User: The target is very short patch repair endonuclease from Roseobacteraceae: MTRFIKPISRSENMSRIRSSDTNPEVWIRRELHRRGCRYSLHRRDLPGRPDLVMPKYRAIIQIHGCFWHGHSCIDRFPKTHTEYWINKIETNIARDNRNAAALVAMQWRLLVVWECSLGRTGCKTREVVDQIISWLEDGLPIGTIDQKGLHGDLRR
The starting design is a 69-residue minibinder: MIEKLLIIIIQASKNGSPDELFEAFSKFAKSEIKNLSKKGNKKEAIKFLKERTKASEALLYIIARLLSR

Folding the sequences together gives this model.
């Protein structure tokens, strides 16, 4: 589940089916593939089953949705159920931190891509993949891509 | 405020595992969110979440340094 999620009515909630044209992970995967980059998806033997694993670079790429993973770009919040969604965001941040620490301890390089970097329609996907490839080739141990570009730390 | 508390917790828990530190901080953050929400201070709860996010960056950076030994 992507998003939403349970326990909500199936009819209201399942009326919207996300296509590959609206999925940031798919946008990035297709562009990487077009450029000849090889990767594995969602390996079960790694903490957090990372989105993309690139063994050639000893690198992991995680693609995070900005609202549920608590990205600083979010400036508007739901007006109701505040305790519920804040606690869920906190739980996700805690899990993200534990998985990142475990992956680094296993000697993996880690790059986090915030979905906002891609633009609402994915119009910046090629630029983001340029930044991914640059990070892969530069050998940096950690990094983040957000609306301001590529950074050498794990910032939110 | 939360950044200073994080540093103190880490210094006091130098022998603690990274998982224990992340869990303790998460429990603290959830307690504060609950307290702020009970007072009806939605804006303060959101502000705390944003500060908590910045504290997570600092905590992860410190833990990464400790683990690189």
């Amino acid at each position: 589940m992507t998003r939403f999620i349970k326990p909500i009515s199936r009819s209201e909630n399942m009326s919207r089916i996300r296509s590959s044209d609206t999925n940031p992970e798919v946008w990035i995967r297709r562009e990487l593939h077009r450029r000849g980059c090889r990767y594995s998806l969602h390996r079960r033997d790694l903490p957090g089953r990372p989105d993309l694993v690139m063994p050639k670079y000893r690198a992991i790429i995680q693609i995070h949705g900005c609202f549920w993973h608590g990205h600083s770009c979010i400036d508007r919040f739901p007006k109701t159920h505040t305790e519920y969604w804040i606690n869920k965001i906190e739980t996700n941040i805690a899990r993200d931190n534990r998985n990142a620490a475990a992956l680094v301890a296993m000697q993996w390089r880690l790059l986090v891509v915030w979905e906002c970097s891609l633009g609402r329609t994915g119009c910046k996907t090629r630029e983001v993949v340029d930044q991914i490839i640059s990070w892969l080739e530069d050998g940096l141990p950690i990094g983040t891509i957000d609306q301001k570009g590529l950074h050498g730390d794990l910032r939110r | 405020m939360i950044e200073k508390l994080l540093i103190i917790i880490i210094q006091a828990s130098k022998n603690g595992s990274p998982d224990e530190l992340f869990e303790a901080f998460s429990k603290f953050a959830k307690s504060e969110i609950k307290n702020l929400s009970k007072k009806g201070n939605k804006k303060e709860a959101i502000k705390f979440l944003k500060e908590r996010t910045k504290a997570s960056e600092a905590l992860l950076y410190i833990i990464a340094r400790l683990l690189s030994r």
How does it sit on the target?

Expert: It has no reliable placement, so none of its contacts can be assigned. All structures and binding effects here are computed rather than measured.

User: Would you expect S37→E, in the binder's second helix, to destabilise the complex?

Expert: Yes, the complex is likely destabilised. With the glutamate, the placement remains uncertain, so contacts offer no explanation.

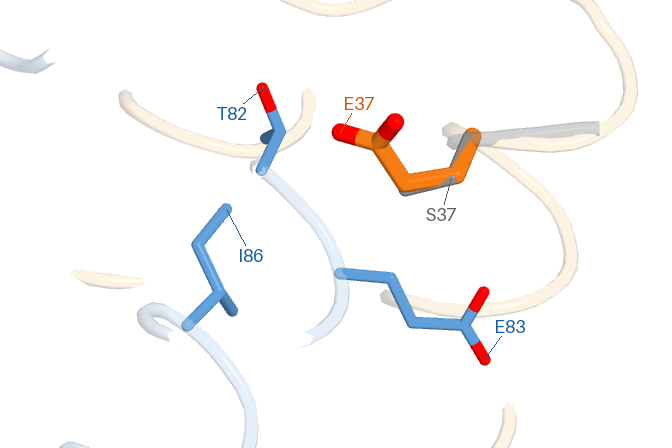
S37→E near target T82, E83 and I86, with the old side chain gray, the new orange and target residues blue. Each close-up shows one of several predicted models, with close polar atoms joined by dashes; the description keeps to bonds found in a majority of the models.

User: Does K42→L, in the binder's third helix, give the target a stronger partner?

Expert: No, a weaker one is predicted. Trading charge for a hydrophobic side chain leaves the binder unplaced.

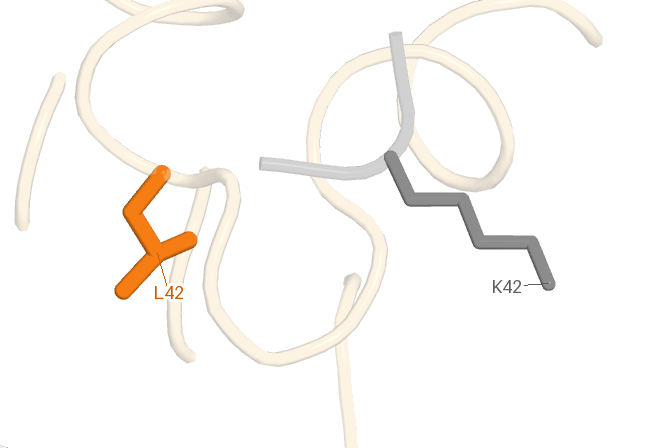
K42→L, with no target residue close enough to show.

User: Tell me if I46→S + E57→M + L60→K, all in that helix, compromises binding.

Expert: Yes, predicted binding is compromised. No dependable pose emerges, and the mutations' effects cannot be separated.

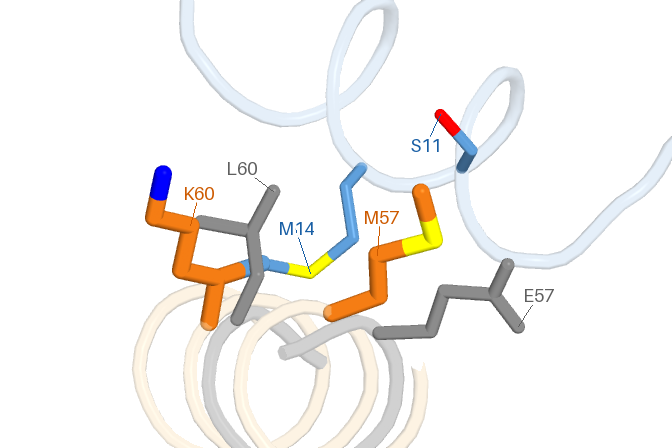
E57→M and L60→K, with target S11 and M14.

User: Does L60→S alone compromise binding relative to the start?

Expert: Yes, in the prediction. Losing hydrophobic surface might matter, but there is no trustworthy interface to check.

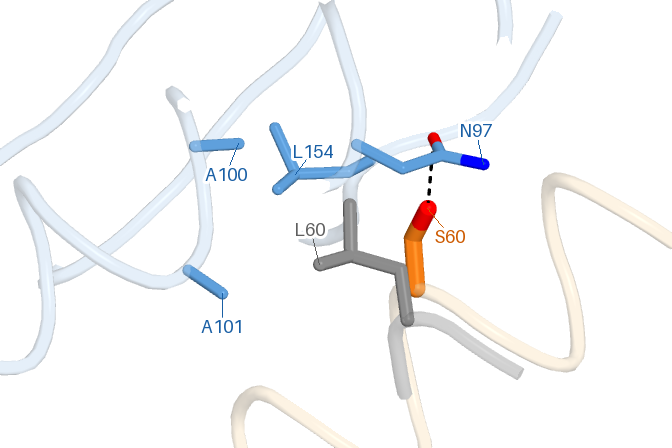
L60→S, with target N97, A100, A101 and L154.

User: Would you expect A29→L + E57→R, in the second and third helices, to destabilise the complex?

Expert: Yes, it likely does. Added bulk and a reversed charge leave the binder's position unresolved.

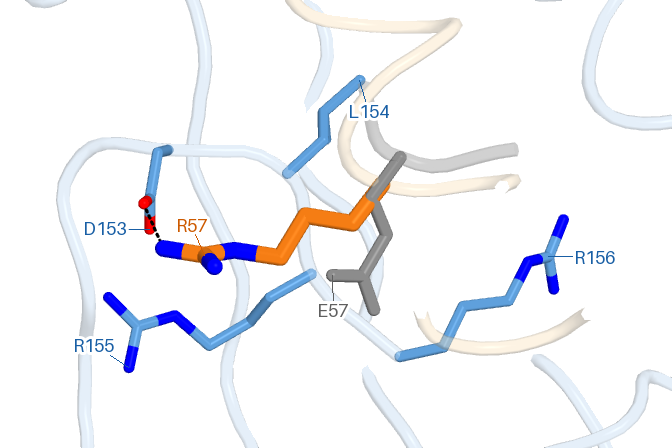
E57→R, with target D153, L154, R155 and R156.

User: Does I46→F make a stronger partner?

Expert: No, a weaker one is expected, and the aromatic ring has no definable contacts. The starting design remains the baseline, the best so far.

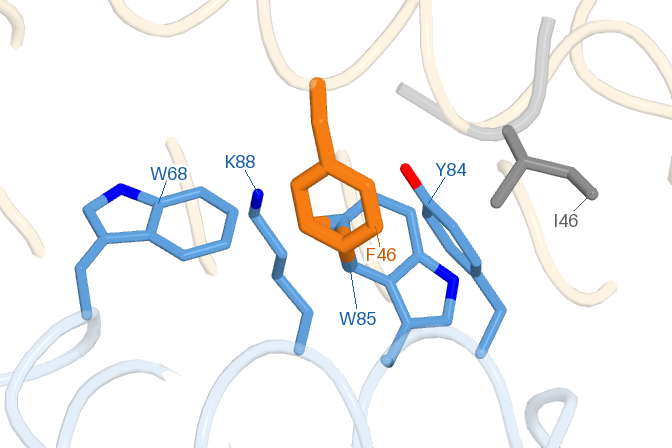
I46→F, with target W68, Y84, W85 and K88.

User: Tell me if I10→L + S26→D + Y61→T, one mutation in each helix, compromises binding.

Expert: It doesn't; it strengthens predicted binding, and this variant becomes the baseline. A credible pose appears. Binder D26 lies against target A94 and forms a salt bridge with R98, despite the nearby negative E90. Binder T61 packs against target I142 and D153 and hydrogen-bonds to the L154 backbone, while binder L10 has no consistent contact. D26 and T61 may anchor the pose, but neither is tested alone.

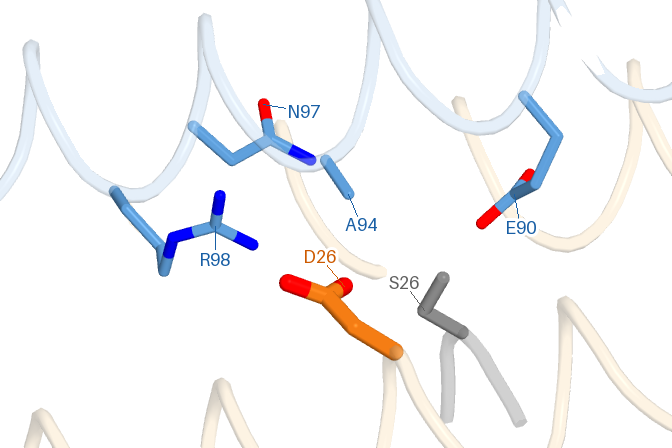
S26→D, with target E90, A94, N97 and R98.

User: Binder I46 now rests on target F77 and W85, while binder K50 has no lasting contact. Does I46→W + K50→M compromise binding?

Expert: Yes, severely in the prediction, and the pose is no longer reliable. Tryptophan's bulk or the lost charge could be responsible.

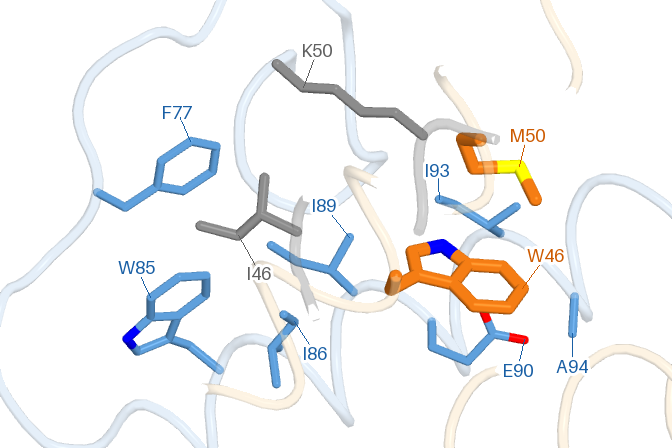
I46→W + K50→M, with target F77, W85, I86 and I89.

User: Binder S37 touches target E83, and binder R52 forms a salt bridge with target E90. Would you expect S37→E + R52→F to destabilise the complex?

Expert: No, the complex is likely much more stable, making this the baseline. Binder F52 packs against target I93. Binder E37 hydrogen-bonds to target N87, though it touches the like-charged E83. Binder K30 reaches target E90, and binder A45 and I46 replace I33 against target I86. Binder K42 loses target P78 and W85.

Covering a hydrophobic patch may outweigh the lost salt bridge. S37→E alone fares worse on the starting design, but that different background cannot settle the credit.

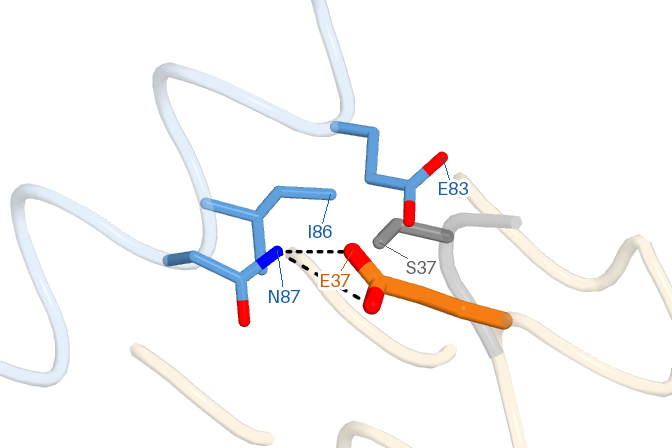
S37→E, with target E83, I86 and N87.

User: Binder K30 lies against target E90. Binder K50 now contacts target S72 and I74, hydrogen-bonding to the latter's backbone. Does K30→L + K50→R make a stronger partner?

Expert: No, a far weaker one is predicted, with no dependable placement. Leucine removes a positive charge beside an acid, and arginine's broader tip may fit the target loop poorly. Either could matter.

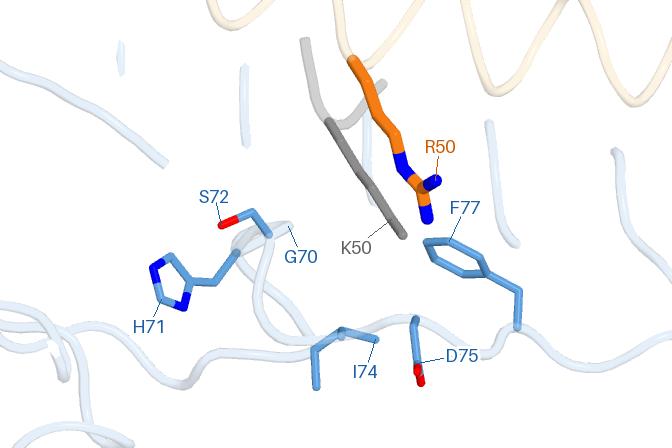
K50→R, with target S72, I74, D75 and F77.

User: Binder E37 meets target E83 and N87, and binder L60 nestles among target A100, V104 and I142. Tell me if E37→R + L60→V compromises binding.

Expert: Yes, predicted binding falls sharply and the pose shifts. Binder R37 forms a salt bridge with target E83 but loses the N87 hydrogen bond. Binder V60 touches target N97, A100 and L154, leaving V104 and I142, while binder A45 and I46 slip off target I86. The new charge pair may not repay the disrupted hydrophobic packing, though neither mutation is isolated.

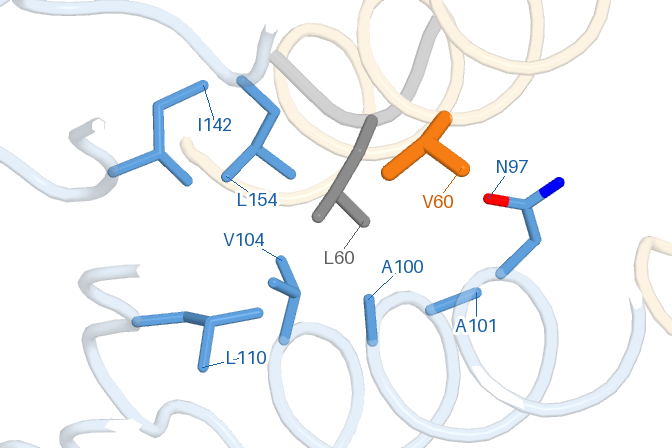
L60→V, with target N97, A100, V104, I142 and L154.

User: Binder I46 sits against target F77 and I86. Does I46→W alone compromise binding relative to the baseline?

Expert: No, it roughly matches it in the prediction, so I46 stays. The tryptophan spreads across target F67, R76, F77, P78 and I89 and hydrogen-bonds to the R76 backbone. However, binder E37 loses target E83 and N87, and binder K50 loses packing against target I74. Gains and losses may cancel.

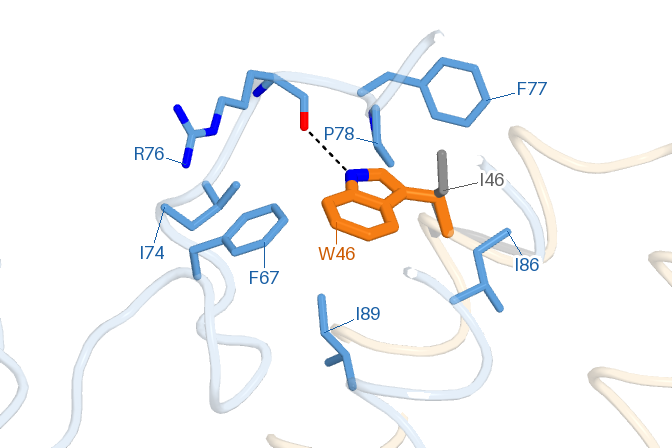
I46→W, with target F67, R76, F77, P78 and I89.

User: Binder I62, in the third helix, only grazes target L154. Would you expect I62→V to destabilise the complex?

Expert: No, stability likely stays about the same, and I62 is retained. Valine packs against target L154, but this peripheral contact seems to matter little.

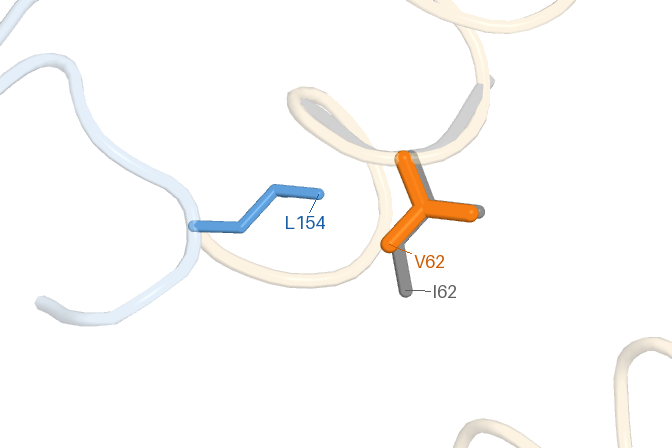
I62→V, with target L154.

User: Binder D26 touches target A94 and now hydrogen-bonds to N97, while binder A58 has no persistent contact. Does D26→H + A58→W make a stronger partner?

Expert: No, an equivalent one is predicted, so the baseline stands. Binder H26 keeps target A94 and hydrogen-bonds to E90 instead, while binder W58 just brushes target L154 and R155. One hydrogen bond plausibly substitutes for another, with the tryptophan too exposed to add much.

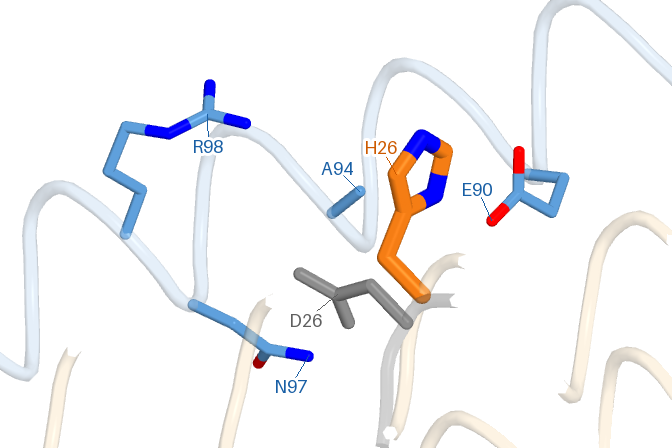
D26→H, with target E90, A94, N97 and R98.

User: Binder T53, in the third helix, contacts target G70 and W114 and hydrogen-bonds to the G70 backbone. Tell me if T53→Q compromises binding.

Expert: It doesn't; it strengthens predicted binding and is carried forward. Glutamine gives up the hydrogen bond but still touches target G70 and W114 and also reaches I93. Its longer side chain probably fills that space better.

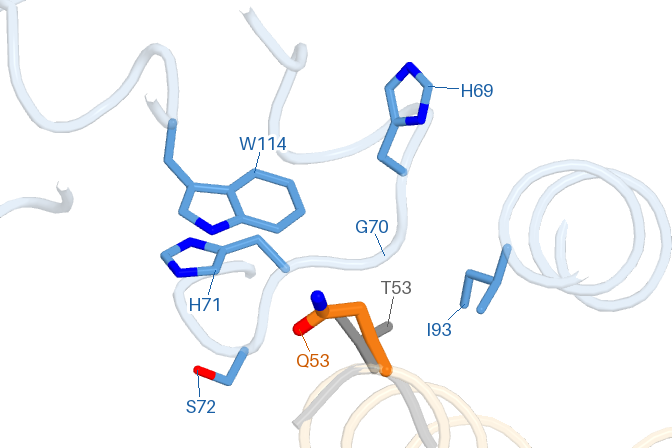
T53→Q, with target G70, I93 and W114.

User: Binder N41, in a loop, has no regular target contact. Does N41→K compromise binding?

Expert: No, it is expected to match the baseline, and N41 stays. The lysine finds no partner either, which probably explains the indifference.

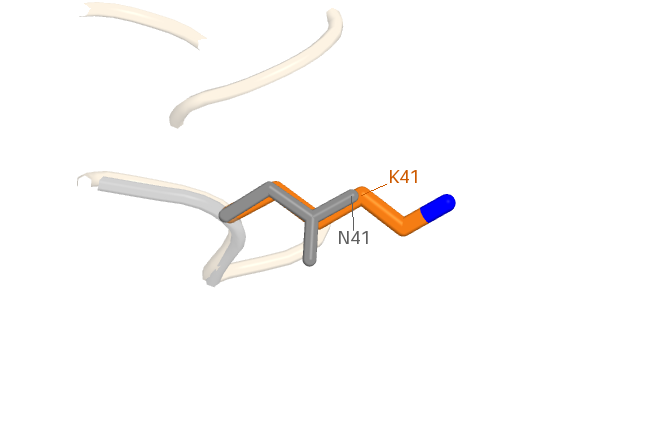
N41→K, with no target residue close enough to show.

User: Which design is best overall, and what does this target want?

Expert: The best carries I10→L + S26→D + S37→E + R52→F + T53→Q + Y61→T: MIEKLLIIILQASKNGSPDELFEAFDKFAKSEIKNLEKKGNKKEAIKFLKEFQKASEALLTIIARLLSR

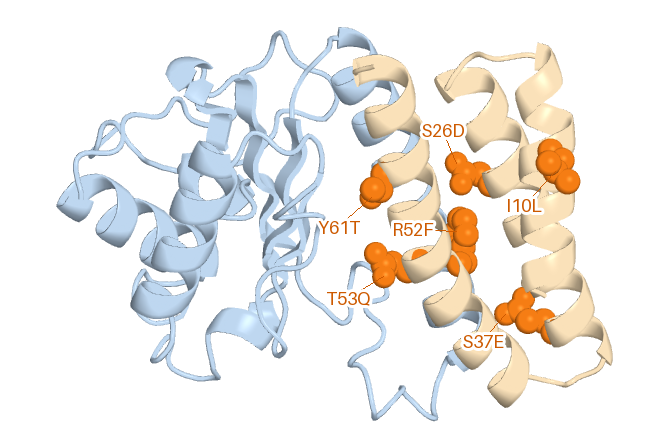
The final complex, with the target pale blue, the binder pale orange and mutated side chains as orange spheres.

It has a confidently modelled interface and far stronger predicted binding than the start. The predictions favor hydrophobic side chains from the binder's third helix along the target's helical face: A45 and I46 against target I86, L49 and F52 against target I93, and L60 and A64 against target V104 and I142. At binder position 53, glutamine is preferred to threonine for spanning target G70, I93 and W114.

Polar contacts border this strip. Binder D26 and S56 hydrogen-bond to target N97, binder E37 to target N87, binder K50 to the target I74 backbone, and binder E57 to target W114. Binder R65 pairs with target D153.

The predictions argue against shrinking binder L60 or making it polar, and against replacing binder K50, although much of that evidence comes from combined mutations or uncertain poses. They also suggest that a new salt bridge or a bulkier side chain is no sure gain when it comes at the cost of existing contacts.